Side-chain swaps in a minibinder against a bacterial SnoaL-like domain-containing protein

The surface that the binder covers on this bacterial SnoaL-like domain-containing protein runs from a pair of strands and a proline-rich loop, across a helix, to the C-terminal helix and tail. It mixes small hydrophobic side chains with charged ones. The binder is a helical minibinder of 88 residues. Every structure here, and every gain, loss or lack of change, is computed rather than measured.

Target sequence: MTVPTGPGDLAAVVDRLAIDDVLSSYAAGLDAQDWRLWRSIFVPEVVFDMQSVHGRPPVLEEIDKTVSVIRVQFAGFRATQHVIVNRRHTIEGDRAQVLATMQAWHWFDERCYTMFGYYDDKLVRTAEGWRLAEVQLNLTRTDGDPAVMKDAWRRGKELIANV

Starting binder sequence: MTEEELIEEILEIIHKEYDEFVEKNLPDGKSPKNPSELFYVIAYDASGELHEKVPDDMSLEEDWKLRKKLIEKGEKELEEEYKESKGL

Predicted starting complex, target first:
Amino acid sequence: MTVPTGPGDLAAVVDRLAIDDVLSSYAAGLDAQDWRLWRSIFVPEVVFDMQSVHGRPPVLEEIDKTVSVIRVQFAGFRATQHVIVNRRHTIEGDRAQVLATMQAWHWFDERCYTMFGYYDDKLVRTAEGWRLAEVQLNLTRTDGDPAVMKDAWRRGKELIANV
Amino acid sequence: MTEEELIEEILEIIHKEYDEFVEKNLPDGKSPKNPSELFYVIAYDASGELHEKVPDDMSLEEDWKLRKKLIEKGEKELEEEYKESKGL
Repeated sequence: MTVPTGPGDLAAVVDRLAIDDVLSSYAAGLDAQDWRLWRSIFVPEVVFDMQSVHGRPPVLEEIDKTVSVIRVQFAGFRATQHVIVNRRHTIEGDRAQVLATMQAWHWFDERCYTMFGYYDDKLVRTAEGWRLAEVQLNLTRTDGDPAVMKDAWRRGKELIANV
Repeated sequence: MTEEELIEEILEIIHKEYDEFVEKNLPDGKSPKNPSELFYVIAYDASGELHEKVPDDMSLEEDWKLRKKLIEKGEKELEEEYKESKGL
């Protein structure tokens, strides 16, 4: 471990803090269902690799479309809580990788489904700051009732159809 | 199977699921208040079936373009169905 001693070292510290703010906003945006905040942390077209969750290959998505989908599911939860910690950064110019431990609780009424794992994310520096370009969630374990996720999805669809 | 035939096959599944959801969850004859959003959400679940039916060597960009075509066509079909139901 080296202690920052000059302008270049300070820039690296600033970059790590900015990237940490992006990851914190990922969690805060989801749990508060603040979709303007959550959307703001991404580039317009993002690779999502959720293969460990559902077995499907990575996809390239327009972030506005991704938001339109996940806000439906999140409206169906009673609550969620995402914790993203233990961040390890690799920063090379205008590109970065971050590994971060994650734990996420999802409640449908009194039932809970908990995900344990880590993110392996890629970021790019833009004119507006650091933004997520690739999100990879790697589940290591889950606990509780997986039907929570499907039930939230169903309730969210009922809400947008006004049934 | 051509790209067009694949898109039509997947759209048939999406429309079936959309119609079943509406029938189960809305009063007879009532339309969803957010039909395009509901369609897109249901289509999102069907996107995995599109991948299973395409060549394994399709790039991320090719897959994304195909999914965009699928969604655009489905939304147009839903809009046309709405106009027909109103006699337009």

Each variant makes one swap in the parent sequence, meaning the best binder so far, and is compared with it.

The first variant is R67H, in binder helix 3, where the arginine only grazes target V59. Predicted affinity falls. Histidine finds no lasting partner, although binder Y44 gains contact with target E61. The shorter side chain may lack the reach this position needs.

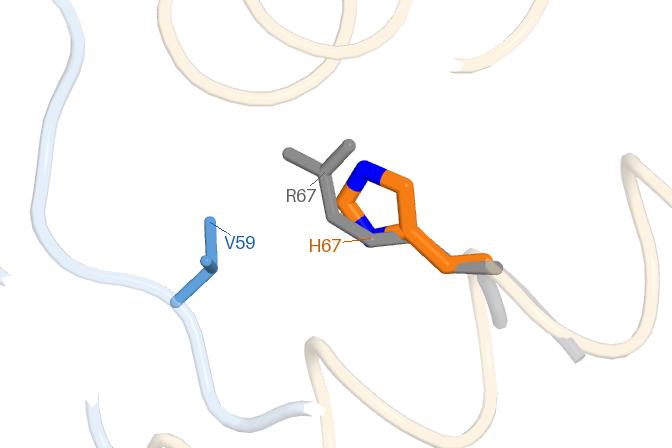
R67H beside target V59, with the old side chain in gray, the new one in orange and the target in blue. The close-ups each come from a single predicted structure, whose polar contacts are dashed; the text follows the consensus of the predictions, so the two can differ.

L26F changes a binder loop leucine that rests against target A161 and V163. The swap is predicted to be advantageous and enters the parent sequence. Phenylalanine keeps both neighbours, while binder F21 now meets target V163 and binder Y44 meets target E61. The benefit may come from how the surrounding residues settle, since position 26 itself gains no partner.

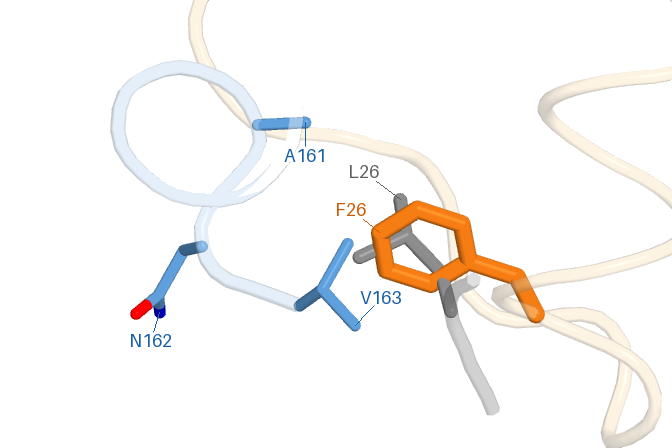
L26F with target A161, N162 and V163.

In binder helix 2, V41 sits among target V72, W153 and K157. Lengthening it with V41M is predicted to diminish binding. Methionine holds those contacts and adds target V69, but binder L38 loses target I160. A longer chain in a space that valine already fits probably disturbs the packing nearby.

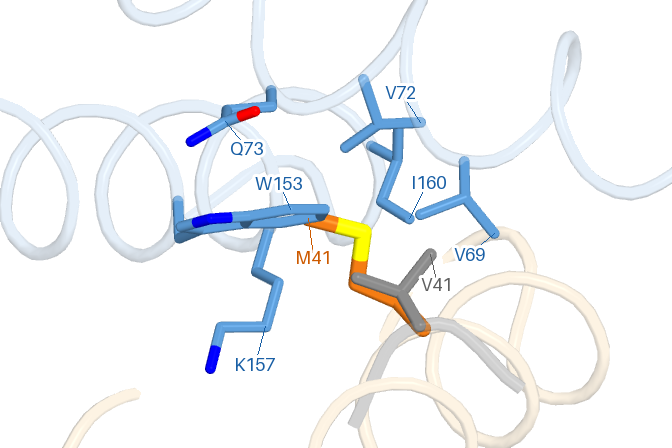
V41M among target V69, V72, Q73, W153, K157 and I160.

G48E puts an acid in helix 2, where glycine just brushes target R56. This variant comes out behind in the prediction. Glutamate also makes only glancing contact with the arginine and forms no salt bridge, so it may bring bulk and a desolvation cost with nothing in return.

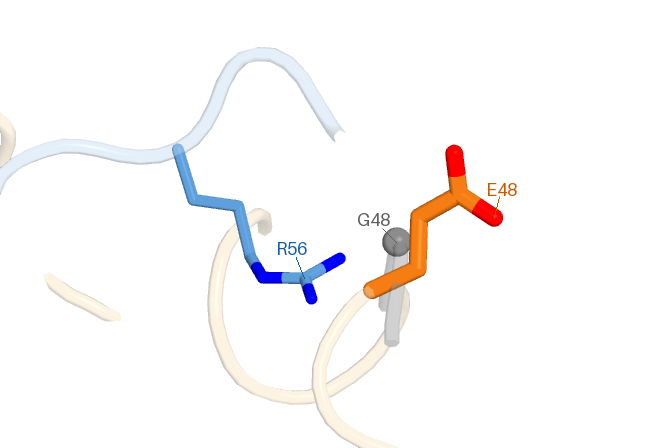
G48E near target R56.

N25H replaces a helix 1 asparagine lying against target V163. It is predicted to be tolerated, with no real change, and the parent sequence keeps N25. Histidine touches target E158 as well as V163, but the added contact seems to be worth little.

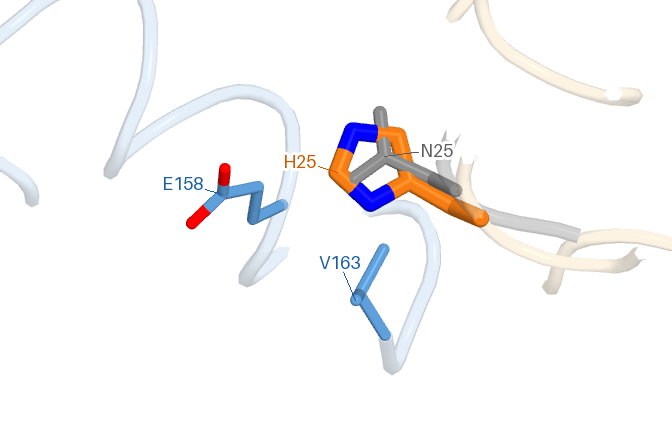
N25H with target E158 and V163.

Y44I removes a helix 2 tyrosine that lies against target E61 and V69 and hydrogen-bonds to the glutamate. The swap is expected to reduce affinity. Isoleucine retains only target V69. Shorter and without a hydroxyl, it presumably cannot serve both the hydrophobic and the polar part of this patch.

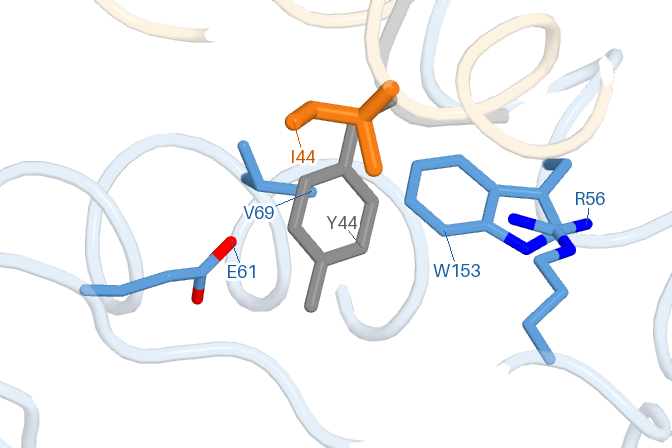
Y44I with target R56, E61, V69 and W153.

D63Y exchanges a helix 3 aspartate, in marginal contact with target V59, for an aromatic residue. Predicted affinity rises, and Y63 joins F26 in the parent sequence. The tyrosine lies against target P57, a plausible source of the gain because aromatic faces pair well with proline rings. Other changes may contribute: binder Y40 hydrogen-bonds to target E61, binder D45 forms a salt bridge with target R56, and binder W64 trades target E45 for V47. Binder L60 lets go of target V47 and V59.

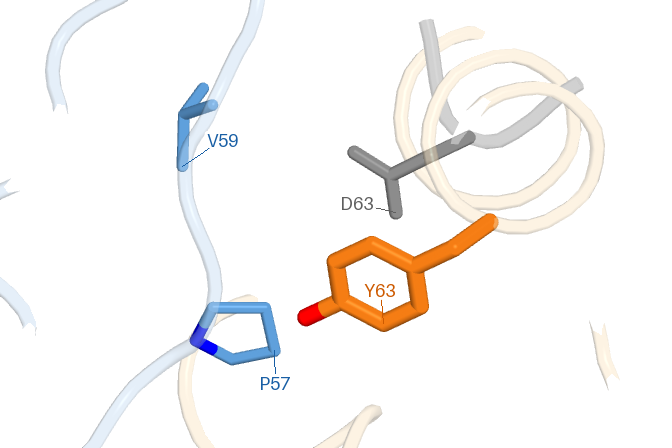
D63Y with target P57 and V59.

K68S shortens a helix 3 lysine that pairs with target E62 in the starting design but has no stable partner in the parent sequence. Predicted binding is about the same, and K68 stays. Serine makes no lasting contact either, which suggests that the interface no longer relies on this position.

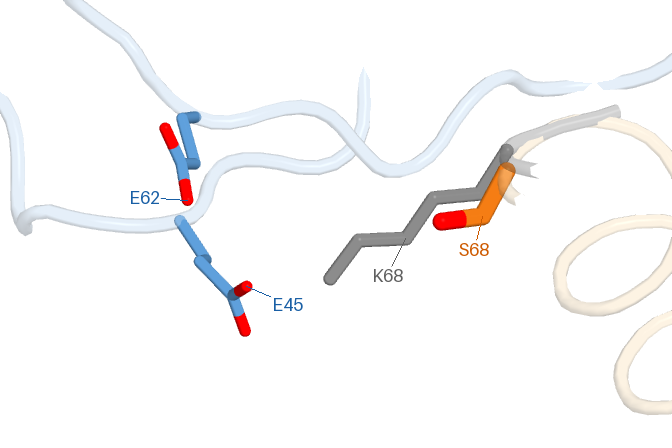
K68S with target E45 and E62.

Y63V puts a small branched side chain in place of the ring resting on target P57. Predicted affinity falls sharply. The variant cannot be placed on the target with confidence, so its contacts are unknown. With both aspartate and valine trailing tyrosine, the ring probably matters, and valine's low helix propensity may add to the cost.

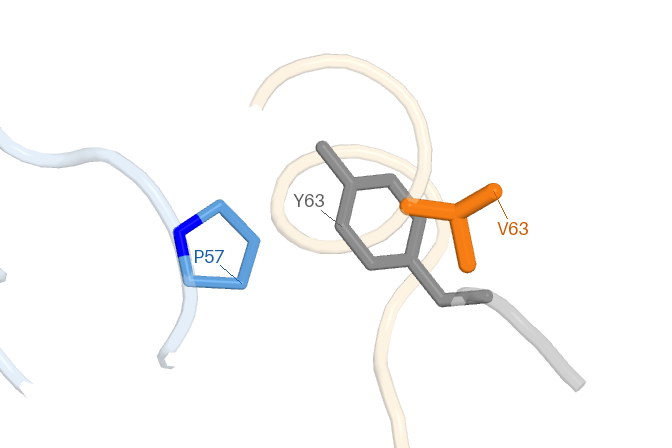
Y63V laid onto the parent sequence's pose, beside target P57.

Next is W64L, at a helix 3 tryptophan that covers target V47, V59 and L60 and hydrogen-bonds to the backbone of target P58. It is predicted to be severely damaging. Leucine merely skims target P58, V59 and L60, and binder H51 loses target R56, though binder K33 gains target A161. Hydrophobicity alone seems insufficient without the indole's broad face and NH donor.

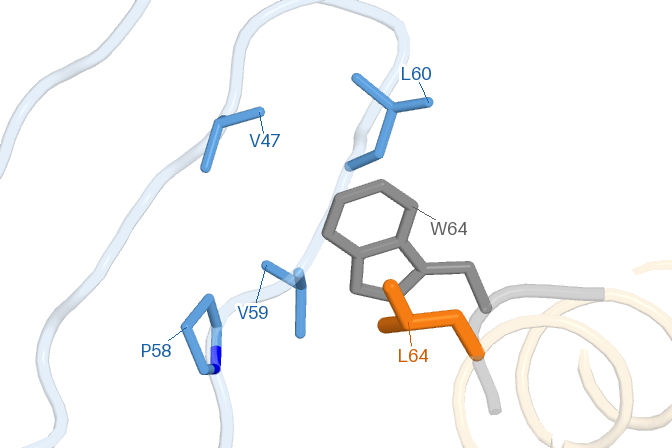
W64L with target V47, P58, V59 and L60.

W64R offers the same strand patch a long cationic side chain in place of tryptophan. This swap is predicted to diminish binding. Arginine touches target L60 and forms a salt bridge with target E45, but gives up the other tryptophan contacts. Binder K33 again gains target A161, while binder E75 loses a salt bridge with target K65. The new charge pair apparently repays only part of what the indole supplies.

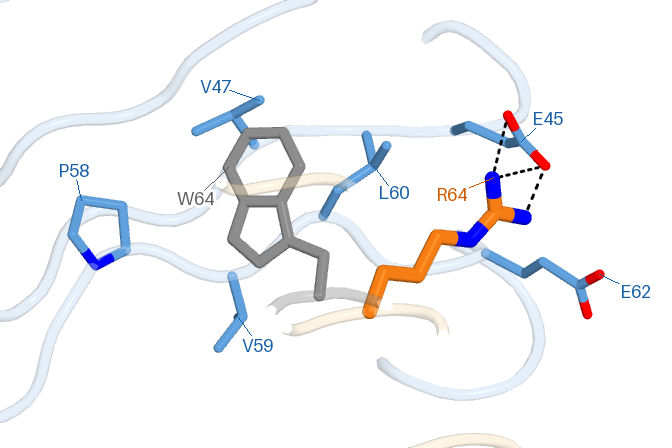
W64R with target E45, V47, P58, V59, L60 and E62.

Back in the binder loop, F26I replaces the ring now resting on target A161. The prediction is essentially level, so F26 remains. Isoleucine touches the same alanine, suggesting that this contact does not require an aromatic residue.

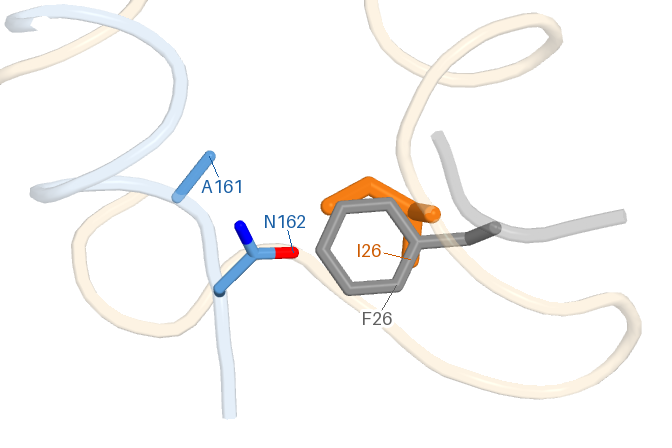
F26I with target A161 and N162.

P32I alters a loop proline that also leans on target A161. The swap is predicted to boost binding, and the parent sequence takes on I32. Isoleucine keeps that contact. Farther away, binder D45 moves from target R56 to W153, and the links from binder Y40 to target E61 and from binder E75 to target K65 disappear. The contacts give no clear explanation, though isoleucine may fit the alanine better or let the loop relax.

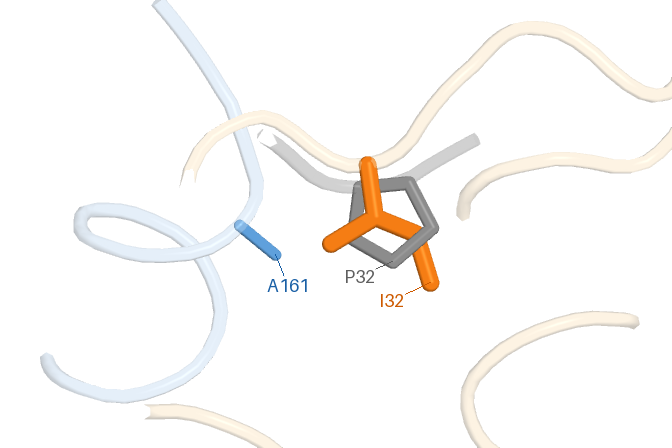
P32I beside target A161.

Y44I is tried again in this background, where the tyrosine touches target E61 and V69 without the earlier hydrogen bond. Predicted affinity falls once more. Isoleucine holds only target V69, even as binder Y40 regains its hydrogen bond to target E61. The ring's reach, and not just its hydroxyl, therefore seems to count.

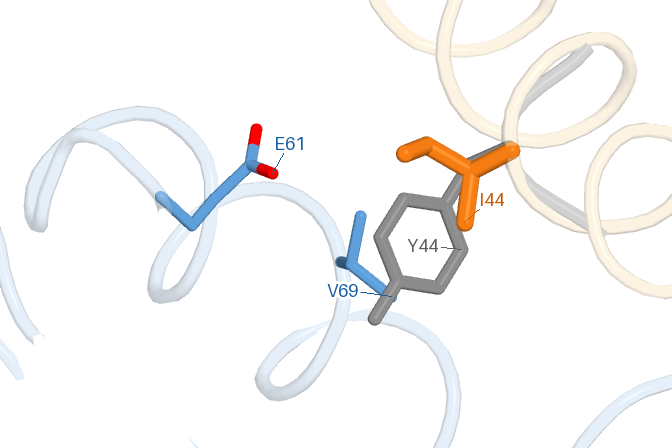
Y44I with target E61 and V69.

F26V trims the loop side chain that lies on target A161. It is predicted to be tolerated without benefit, leaving the parent sequence unchanged. Valine only brushes target V163, and binder Y44 slips off target E61. The contacts do not explain why these losses cost so little.

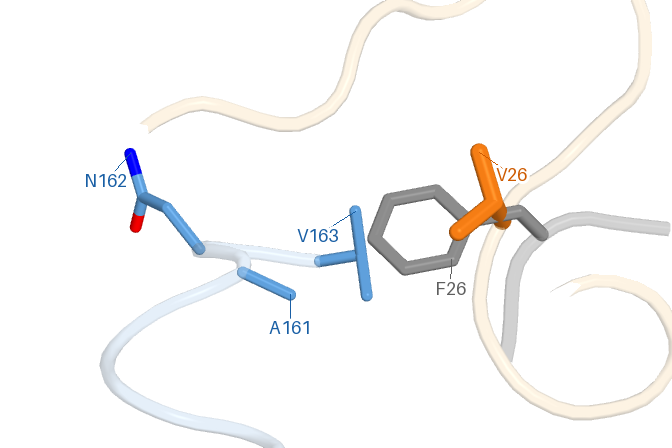
F26V with target A161, N162 and V163.

I32L moves the branch point of the isoleucine that sits against target A161. The variant comes out behind in the prediction. Leucine still reaches the alanine, but binder D45 leaves target W153 for a salt bridge and a backbone hydrogen bond with target R56. Target E61 gains a hydrogen bond from binder Y40 and loses contact with binder Y44. Since proline and leucine both trail isoleucine, its particular shape probably matters beyond the removal of proline.

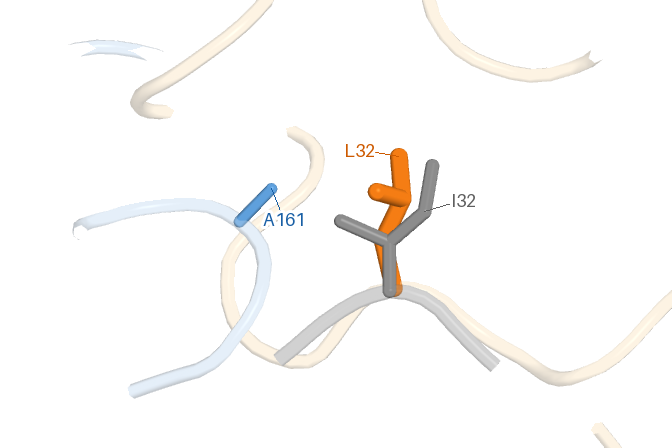
I32L beside target A161.

F26M puts a flexible, unbranched chain where phenylalanine meets target A161. The swap is expected to reduce affinity greatly. Methionine has no persistent contact, and three others go: binder F21 with target A161, binder Y44 with target E61, and binder D45 with target W153. Restored polar links from binder Y40 to target E61 and from binder E75 to target K65 do not compensate. Because valine manages with little contact, the stiffer aromatic and beta-branched side chains may support the loop better than methionine or leucine.

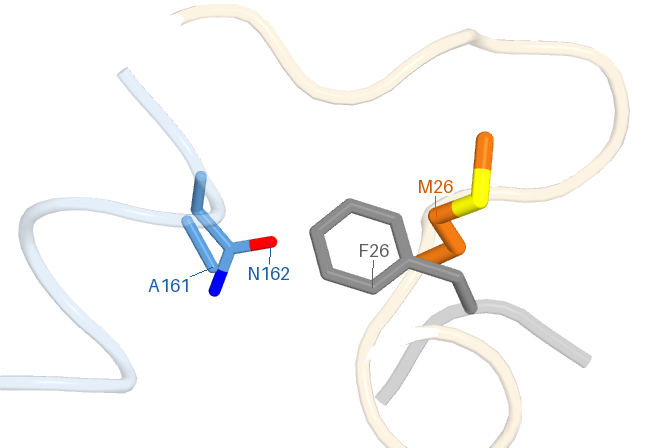
F26M with target A161 and N162.

The best design overall is L26F+P32I+D63Y, which comes out far ahead of the start in the prediction and has a confidently modelled interface.

Final binder sequence: MTEEELIEEILEIIHKEYDEFVEKNFPDGKSIKNPSELFYVIAYDASGELHEKVPDDMSLEEYWKLRKKLIEKGEKELEEEYKESKGL

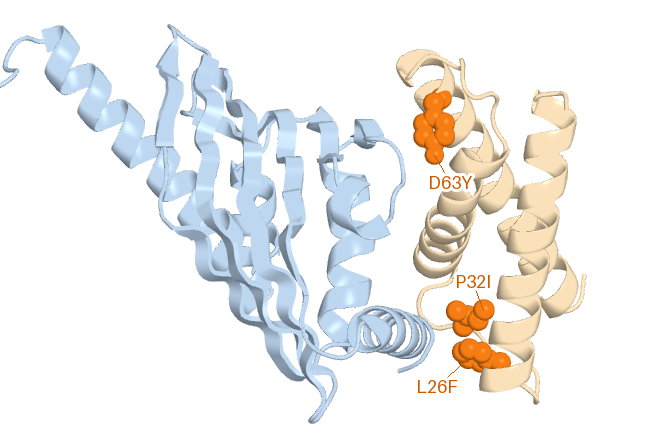
The final complex, with the target in pale blue, the binder in pale orange and the side chains of L26F+P32I+D63Y as orange spheres.

On the target's strands and proline-rich loop, the predictions favor large aromatics from binder helix 3: Y63 on target P57, and W64 across target V47, V59 and L60 with a hydrogen bond to the P58 backbone. Beside them, the long binder R67 is preferred to histidine, and in the final model it lies on target V59 and pairs with target E61.

In the middle, they favor the reach of binder Y44 across target E61 and V69, and a compact binder V41 against target V72, W153 and K157. At the target's C-terminal end, binder F21, F26 and I32 gather around target A161. Position 32 prefers isoleucine, while position 26 accepts phenylalanine, isoleucine or valine. Backbone hydrogen bonds from binder K33 and N34 and a salt bridge from binder E37 to target R71 also support the modelled interface, although no swap tests them.

The predictions argue against shrinking or replacing the rings at binder positions 44, 63 and 64, and against methionine at 26 or 41, leucine at 32 and glutamate at 48. Extra salt bridges and hydrogen bonds appear in several variants that fall behind, so a well-fitted side chain seems the better guide on this surface.